Side-chain substitutions in a minibinder against a Tessaracoccus cyclodehydratase domain

The target was a bacteriocin biosynthesis cyclodehydratase domain-containing protein from Tessaracoccus, possibly one domain of it: MLTAMHSGADVRVVGAQHRTTVVARALATGGLHCRCLTPGEATRRPGSILGAHIIVWAFPPGSHPTIEAEGYASGAIGCYAHWGSESAEVGPITVEGAGPCPACLHASPAEPGDHTDPLLGMWAAALAALQCDALLRTGRSELIGASWRWRLGAPGLALARWPGRCDCRAVECGQL

The starting binder had 71 residues: MKSTMEQIYEEFDRLEEEYPEVEEYSKYREGRKKYEEAVEKGEDPEDDVVEALFDMFSSIAEVLDKIAEKQ

A model of the two together, with the target as the first chain:
């Protein structure tokens, strides 16, 4: 159940429960409350994600294409945040008309396995929560069409851009 | 092999060297100090340590936001 902490905020977090719990804690630390859903719940009840201001997808782009597209088409801002045992990524943020739409995000990864690094999860959740706060306060984010990627054991943090697909026909796509 | 936390510290030191003008590093340093103090005091690791980690990572997120703004 959502408890309003600031007028008008409607943030939903979709993903496996252990992931949405971490994101919700990060949001709460920043004063934002949210509703958490599994992808199965969002798929069975599409109304569960309609009307959100922001949806945090706690999985890589393309993991659940139908609900990702439904959220975007409804006008929700999307923010991807996912992590595994050796890497994490926050972004891209999807905004109707600004940057690639979910269908244009050229990723078809399998969902991450259950094995995760808790510090990477907390990092990803904190960064996603900051993006949610910034979007709600200003409507802006440097991660529209971009992601922070972190891979342990390699050159560290990198800011990556997400190009749109050249064959995208979505009216609302704002390709970069 | 370095721990995840050591890799986090090293990466942020590297970023600070690359982007020395980002004022938000002071918030990161404060958050890191708060986390290290919580660990030293042996506070309940479920709540106080986790809260300090989120504060530190929120400070890191602010630094990253500023770095992205400059690119």

The site was largely hydrophobic. The binder's first helix lay against target Leu119, Trp150 and Leu157, while its third ran from target Arg25 past Met122, Trp123 and Trp148 to Glu142. Binding was never measured, and all structures and outcomes were computed predictions. Each mutant was built from, and compared with, the best design so far, termed the parent sequence.

What F12M+F57Q+I67N did to predicted binding was weaken it greatly. Binder Phe12 had touched target Leu157, Phe57 had covered Leu119, Met122 and Trp123, and Ile67 had met Trp148. No reliable complex emerged, perhaps because two polar amides now faced hydrophobic surface.

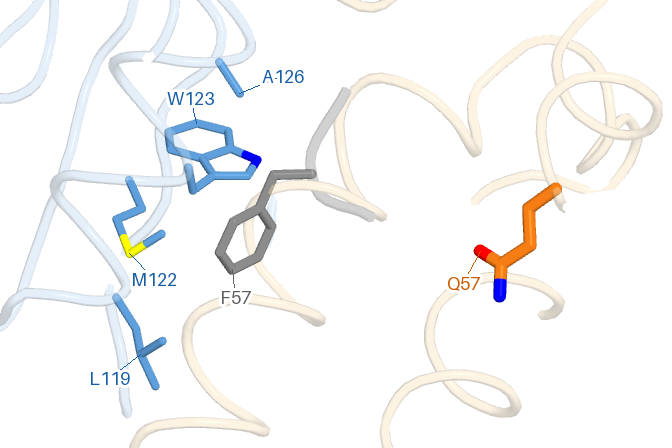
F57Q, overlaid on the parent's pose, near target Leu119, Met122 and Trp123, with the old side chain gray, the new orange and target residues blue. Each close-up shows one of several predicted models, with close polar atoms joined by dashes; the text follows the consensus of the predictions, so the two can differ.

Relative to the parent sequence, L53A+F54L was predicted to bind better, and it was carried forward. Binder Ala53 gave up target Leu119 but kept Met122, while Leu54 retained phenylalanine's contacts with target Arg25, Ala26 and Met122. Binder Phe12 gained Trp150. The smaller side chains may have let the helices settle more comfortably.

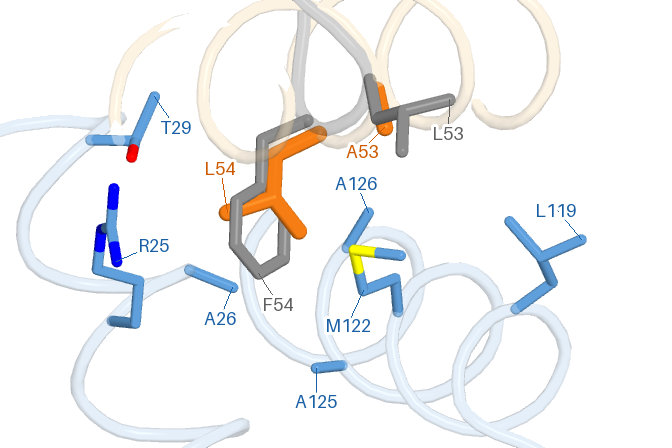
F54L and L53A near target Arg25, Ala26, Leu119 and Met122.

Per the model, F57L+L64E probably impaired recognition severely, leaving no credible pose. Binder Leu64 had nestled among target Trp123, Trp148 and Leu157, where a carboxylate would be costly to bury. Shrinking Phe57 may also have reduced coverage of the target helix.

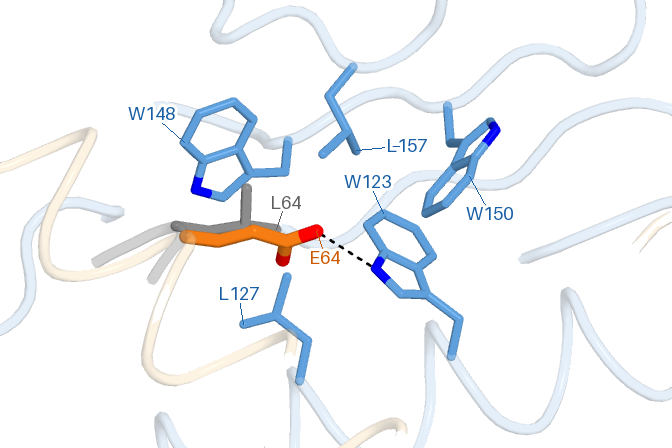
L64E near target Trp123, Trp148 and Leu157.

With D47E+L54Y, the parent sequence remained the better predicted binder. Binder Glu47 lost aspartate's salt bridge and backbone hydrogen bond to target Arg25. Tyr54 kept leucine's contacts and hydrogen-bonded to the backbone of target Val22, but binder Phe12 left Trp150. The bulkier ring may have shifted the binder.

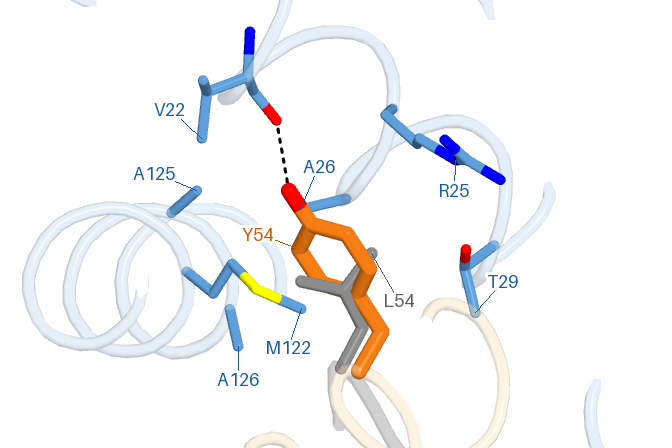
L54Y near target Val22, Arg25, Ala26 and Met122.

In the event of E62A+D65L, predicted affinity decreased. Binder Ala62 all but lost target Leu130, and Leu65 traded aspartate's hydrogen bond to Gln131 for packing against Leu127, Leu130, Gln131 and Leu143. These and other new contacts nearby apparently did not repay the losses.

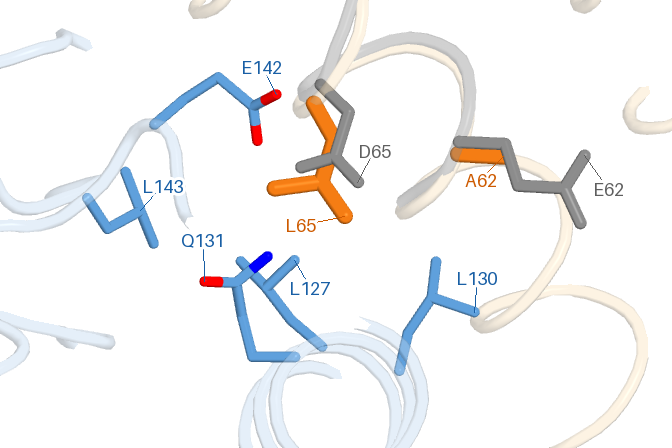
D65L and E62A near target Leu127, Leu130, Gln131 and Leu143.

What I60V+L64S did to modelled binding was weaken it sharply. Binder residue 60 only grazed target Trp123 in either form, whereas Ser64 kept Trp148 but lost Trp123 and Leu157. Binder Ala53 also left Met122. Despite gains elsewhere, serine was probably too small and polar for leucine's pocket.

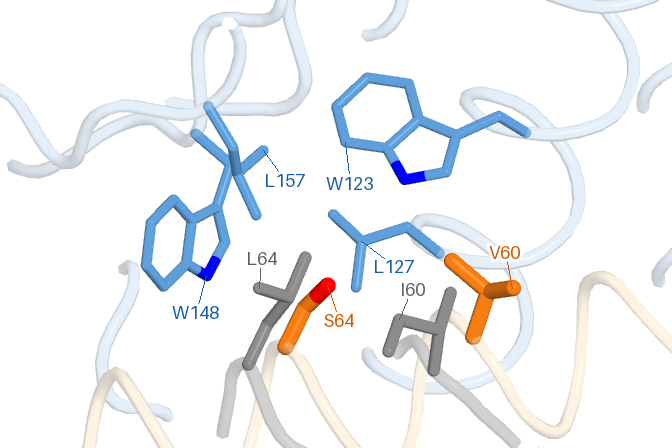
L64S and I60V near target Trp123, Trp148 and Leu157.

Relative to the parent sequence, I8T+A68G was predicted to bind worse. Binder Thr8 held target Trp150 but lost Leu119, and binder Glu11 and Phe12 slipped from Trp150. Gly68 scarcely reached target Glu142, against which alanine had rested. Both substitutions removed nonpolar surface and may have destabilized their helices.

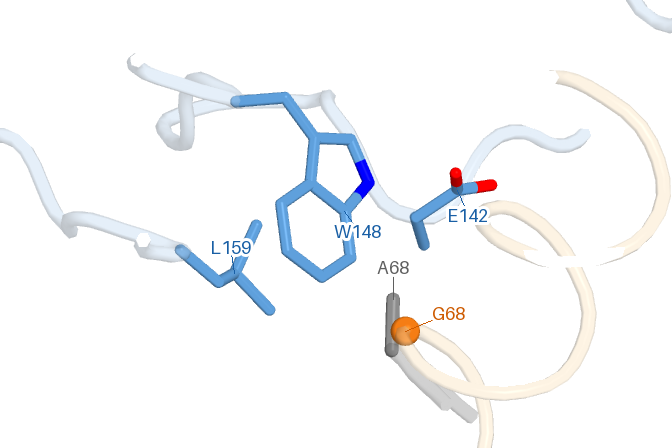
A68G near target Glu142, Trp148 and Leu159.

Per the model, Y35V+L54G probably impaired recognition. Binder Tyr35 had been marginal to the interface, and valine made no lasting contact. Gly54 lost target Arg25 and Ala26 and hardly met Met122, while binder Asp47 and Val50 lost their salt bridge and packing, respectively, with target Arg25. Leucine had seemingly supported this whole corner.

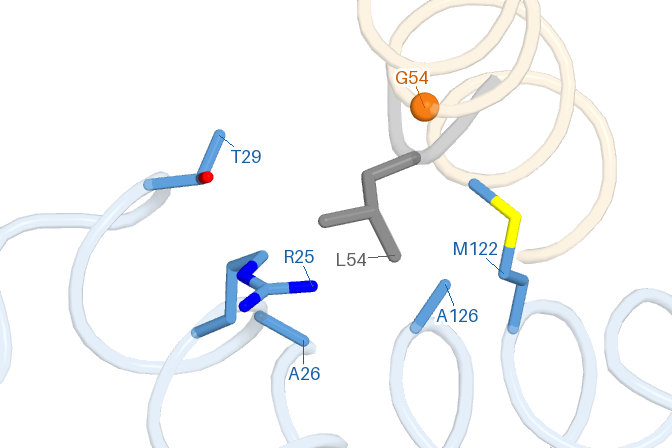
L54G near target Arg25, Ala26 and Met122.

With P45G+E62H+E69R, the parent sequence was outperformed in the prediction and replaced. Binder residue 45 stayed off the target, and His62 touched Leu130 as glutamate had. Arg69 turned a like-charge encounter with target Glu142 into a salt bridge, a plausible though not isolated source of the gain.

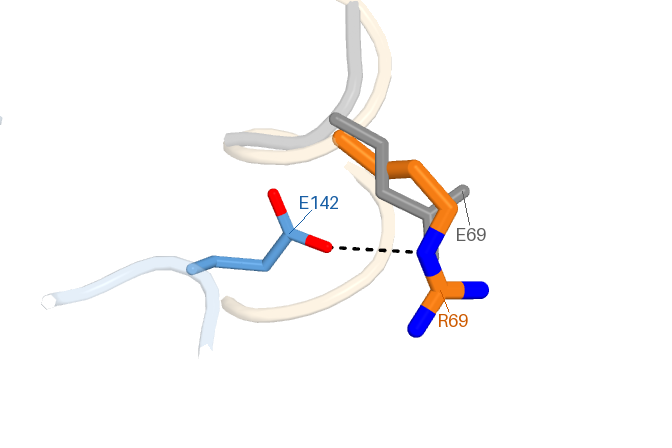
E69R beside target Glu142.

In the event of I8M+D47E, predicted affinity increased, and this mutant became the parent sequence. Binder Met8 kept target Leu119 and Trp150 and added Leu120, presumably through its longer, flexible side chain. Glu47 lost the salt bridge to target Arg25 but kept the backbone hydrogen bond, suggesting that the bridge was dispensable.

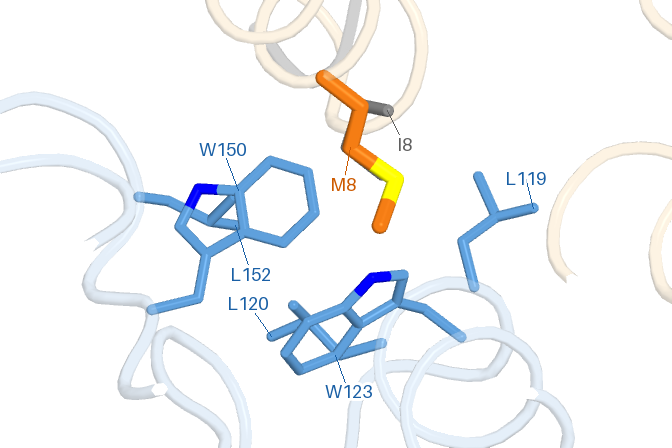
I8M near target Leu119, Leu120 and Trp150.

What M8I+A61F+L64K did to predicted binding was weaken it drastically, and no dependable pose remained. Besides restoring the shorter residue at binder position 8, the mutant placed a large ring where Ala61 had fitted against target Leu127 and Leu130, and a charge in the hydrophobic pocket of Leu64. Crowding and charge burial were both plausible causes.

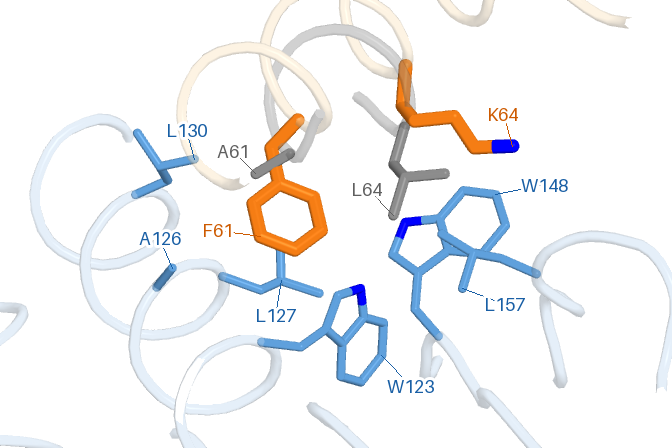
A61F and L64K near target Trp123, Leu127, Leu130 and Trp148.

Relative to the parent sequence, T4F+H62I was expected to bind far worse. Binder Ile62 still touched target Leu130. Phe4 reached target Leu120, Trp123 and Trp150 but forfeited threonine's hydrogen bond to Asp117, and binder Met8 lost Leu119 and Leu120. The ring apparently displaced a useful neighbour.

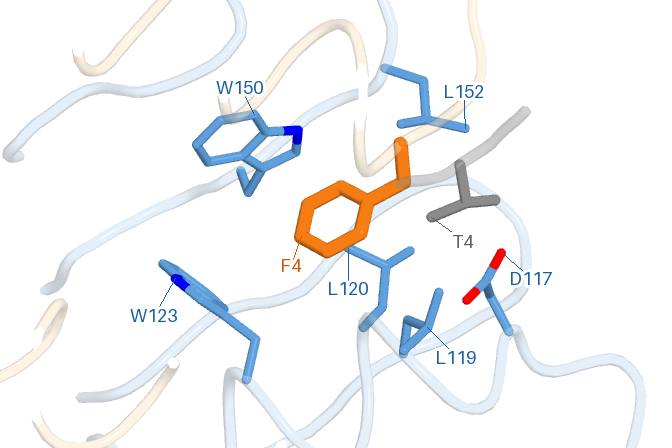
T4F near target Asp117, Leu120, Trp123 and Trp150.

Per the model, E47Q+E51N+D55L probably left recognition intact, and the parent sequence was retained. Binder Gln47 lost the backbone hydrogen bond to target Arg25. Asn51 merely brushed target Arg25 and Thr29, and Leu55 lost aspartate's faint contact with the latter. This exposed edge appeared tolerant.

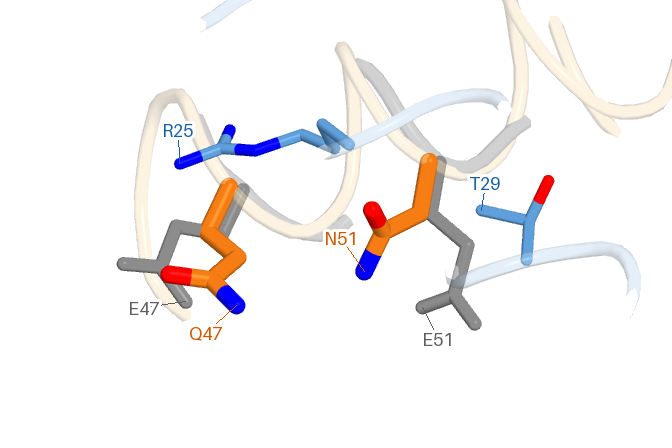
E47Q and E51N near target Arg25 and Thr29.

With L54K+L64P, the parent sequence remained by far the better predicted binder, and the mutant could not be placed reliably. Lysine brought positive charge to where binder Leu54 had lain against target Arg25, Ala26 and Met122. Proline removed the packing of Leu64 and probably distorted the third helix.

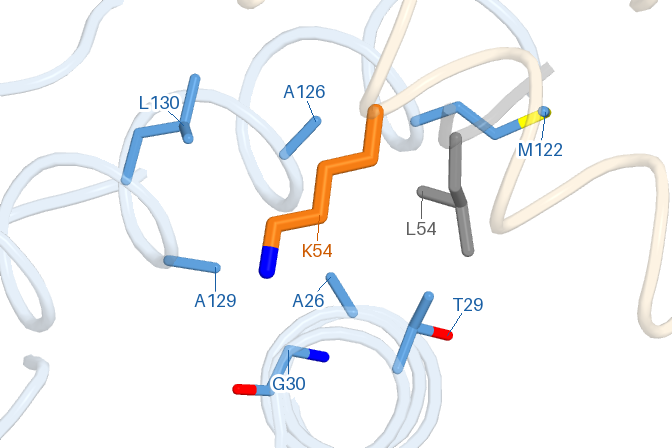
L54K near target Ala26, Thr29 and Met122.

In the event of S58P+A68W+R69N, predicted affinity fell steeply, with no convincing complex. Binder Ser58 had only skimmed target Ala126, but proline there could have broken the helix. Trp68 added bulk and Asn69 removed a positive charge, both at positions that had touched target Glu142.

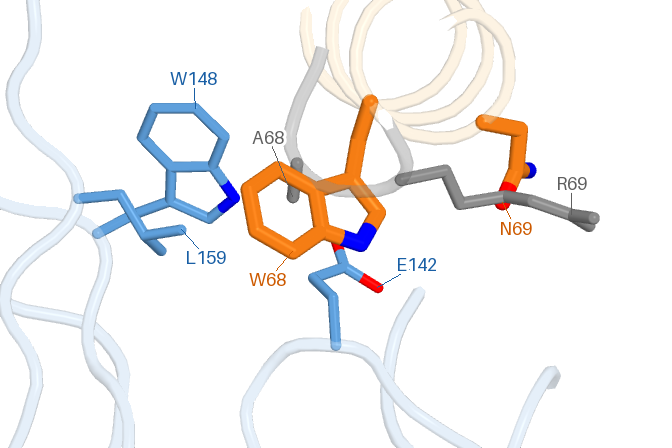
A68W and R69N near target Glu142, Trp148 and Leu159.

What E11D+E47D+A61L did to computed binding was weaken it greatly. Binder Asp11 hydrogen-bonded to target Trp150 and the Gly153 backbone but lost glutamate's hold on Leu157. Asp47 regained the salt bridge to target Arg25. Leu61 added Trp123 and Ala126, yet binder His62 lost Leu130, and Gln7 and Asp65 lost their hydrogen bonds, suggesting that the extra bulk had shifted the binder.

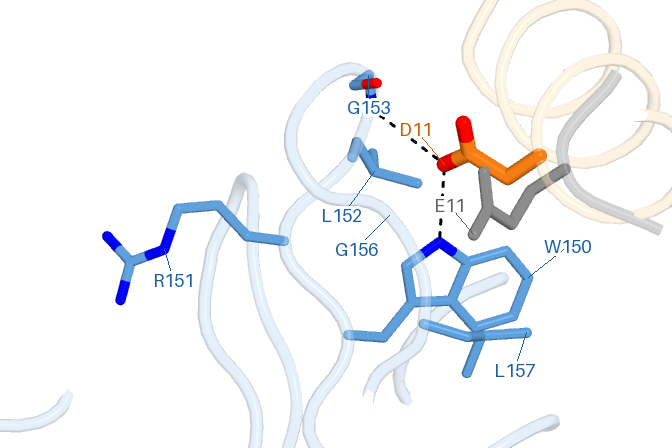
E11D near target Trp150, Gly153 and Leu157.

The best design carried I8M+P45G+D47E+L53A+F54L+E62H+E69R and was predicted to bind far better than the start, with a confidently modelled interface: MKSTMEQMYEEFDRLEEEYPEVEEYSKYREGRKKYEEAVEKGEDGEEDVVEAALDMFSSIAHVLDKIARKQ

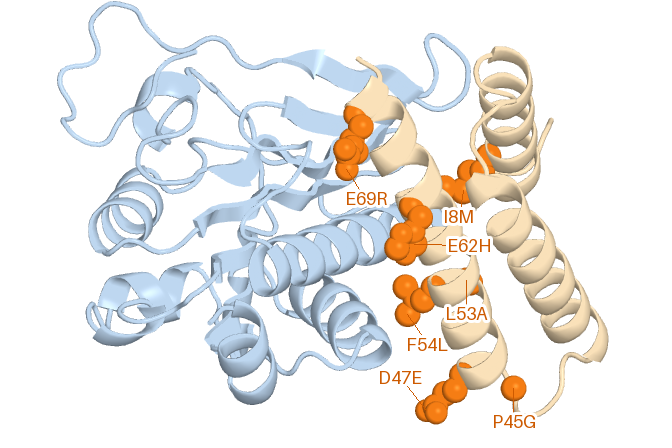
The final complex, with the target pale blue, the binder pale orange and side chains differing from the start as orange spheres.

Because substitutions always came in groups, individual preferences remained inferences. The predictions favored a hydrophobic core of binder Leu64 against target Trp123, Trp148 and Leu157, Phe57 over Leu119, Met122 and Trp123, and Met8 reaching Leu119, Leu120 and Trp150. They favored leucine at binder position 54 and alanine at 53, 61 and 68. Around this core, they favored binder Thr4, Glu11 and Asp65 hydrogen-bonding to target Asp117, the Leu157 backbone and Gln131, respectively, and arginine at position 69 near Glu142, although its salt bridge did not persist in the final model. Binder positions 47, 51 and 55 appeared permissive. The predictions disfavored polar or charged residues in the core, proline or glycine in the third helix, and added bulk at positions 4, 61 and 68, even where it created new contacts.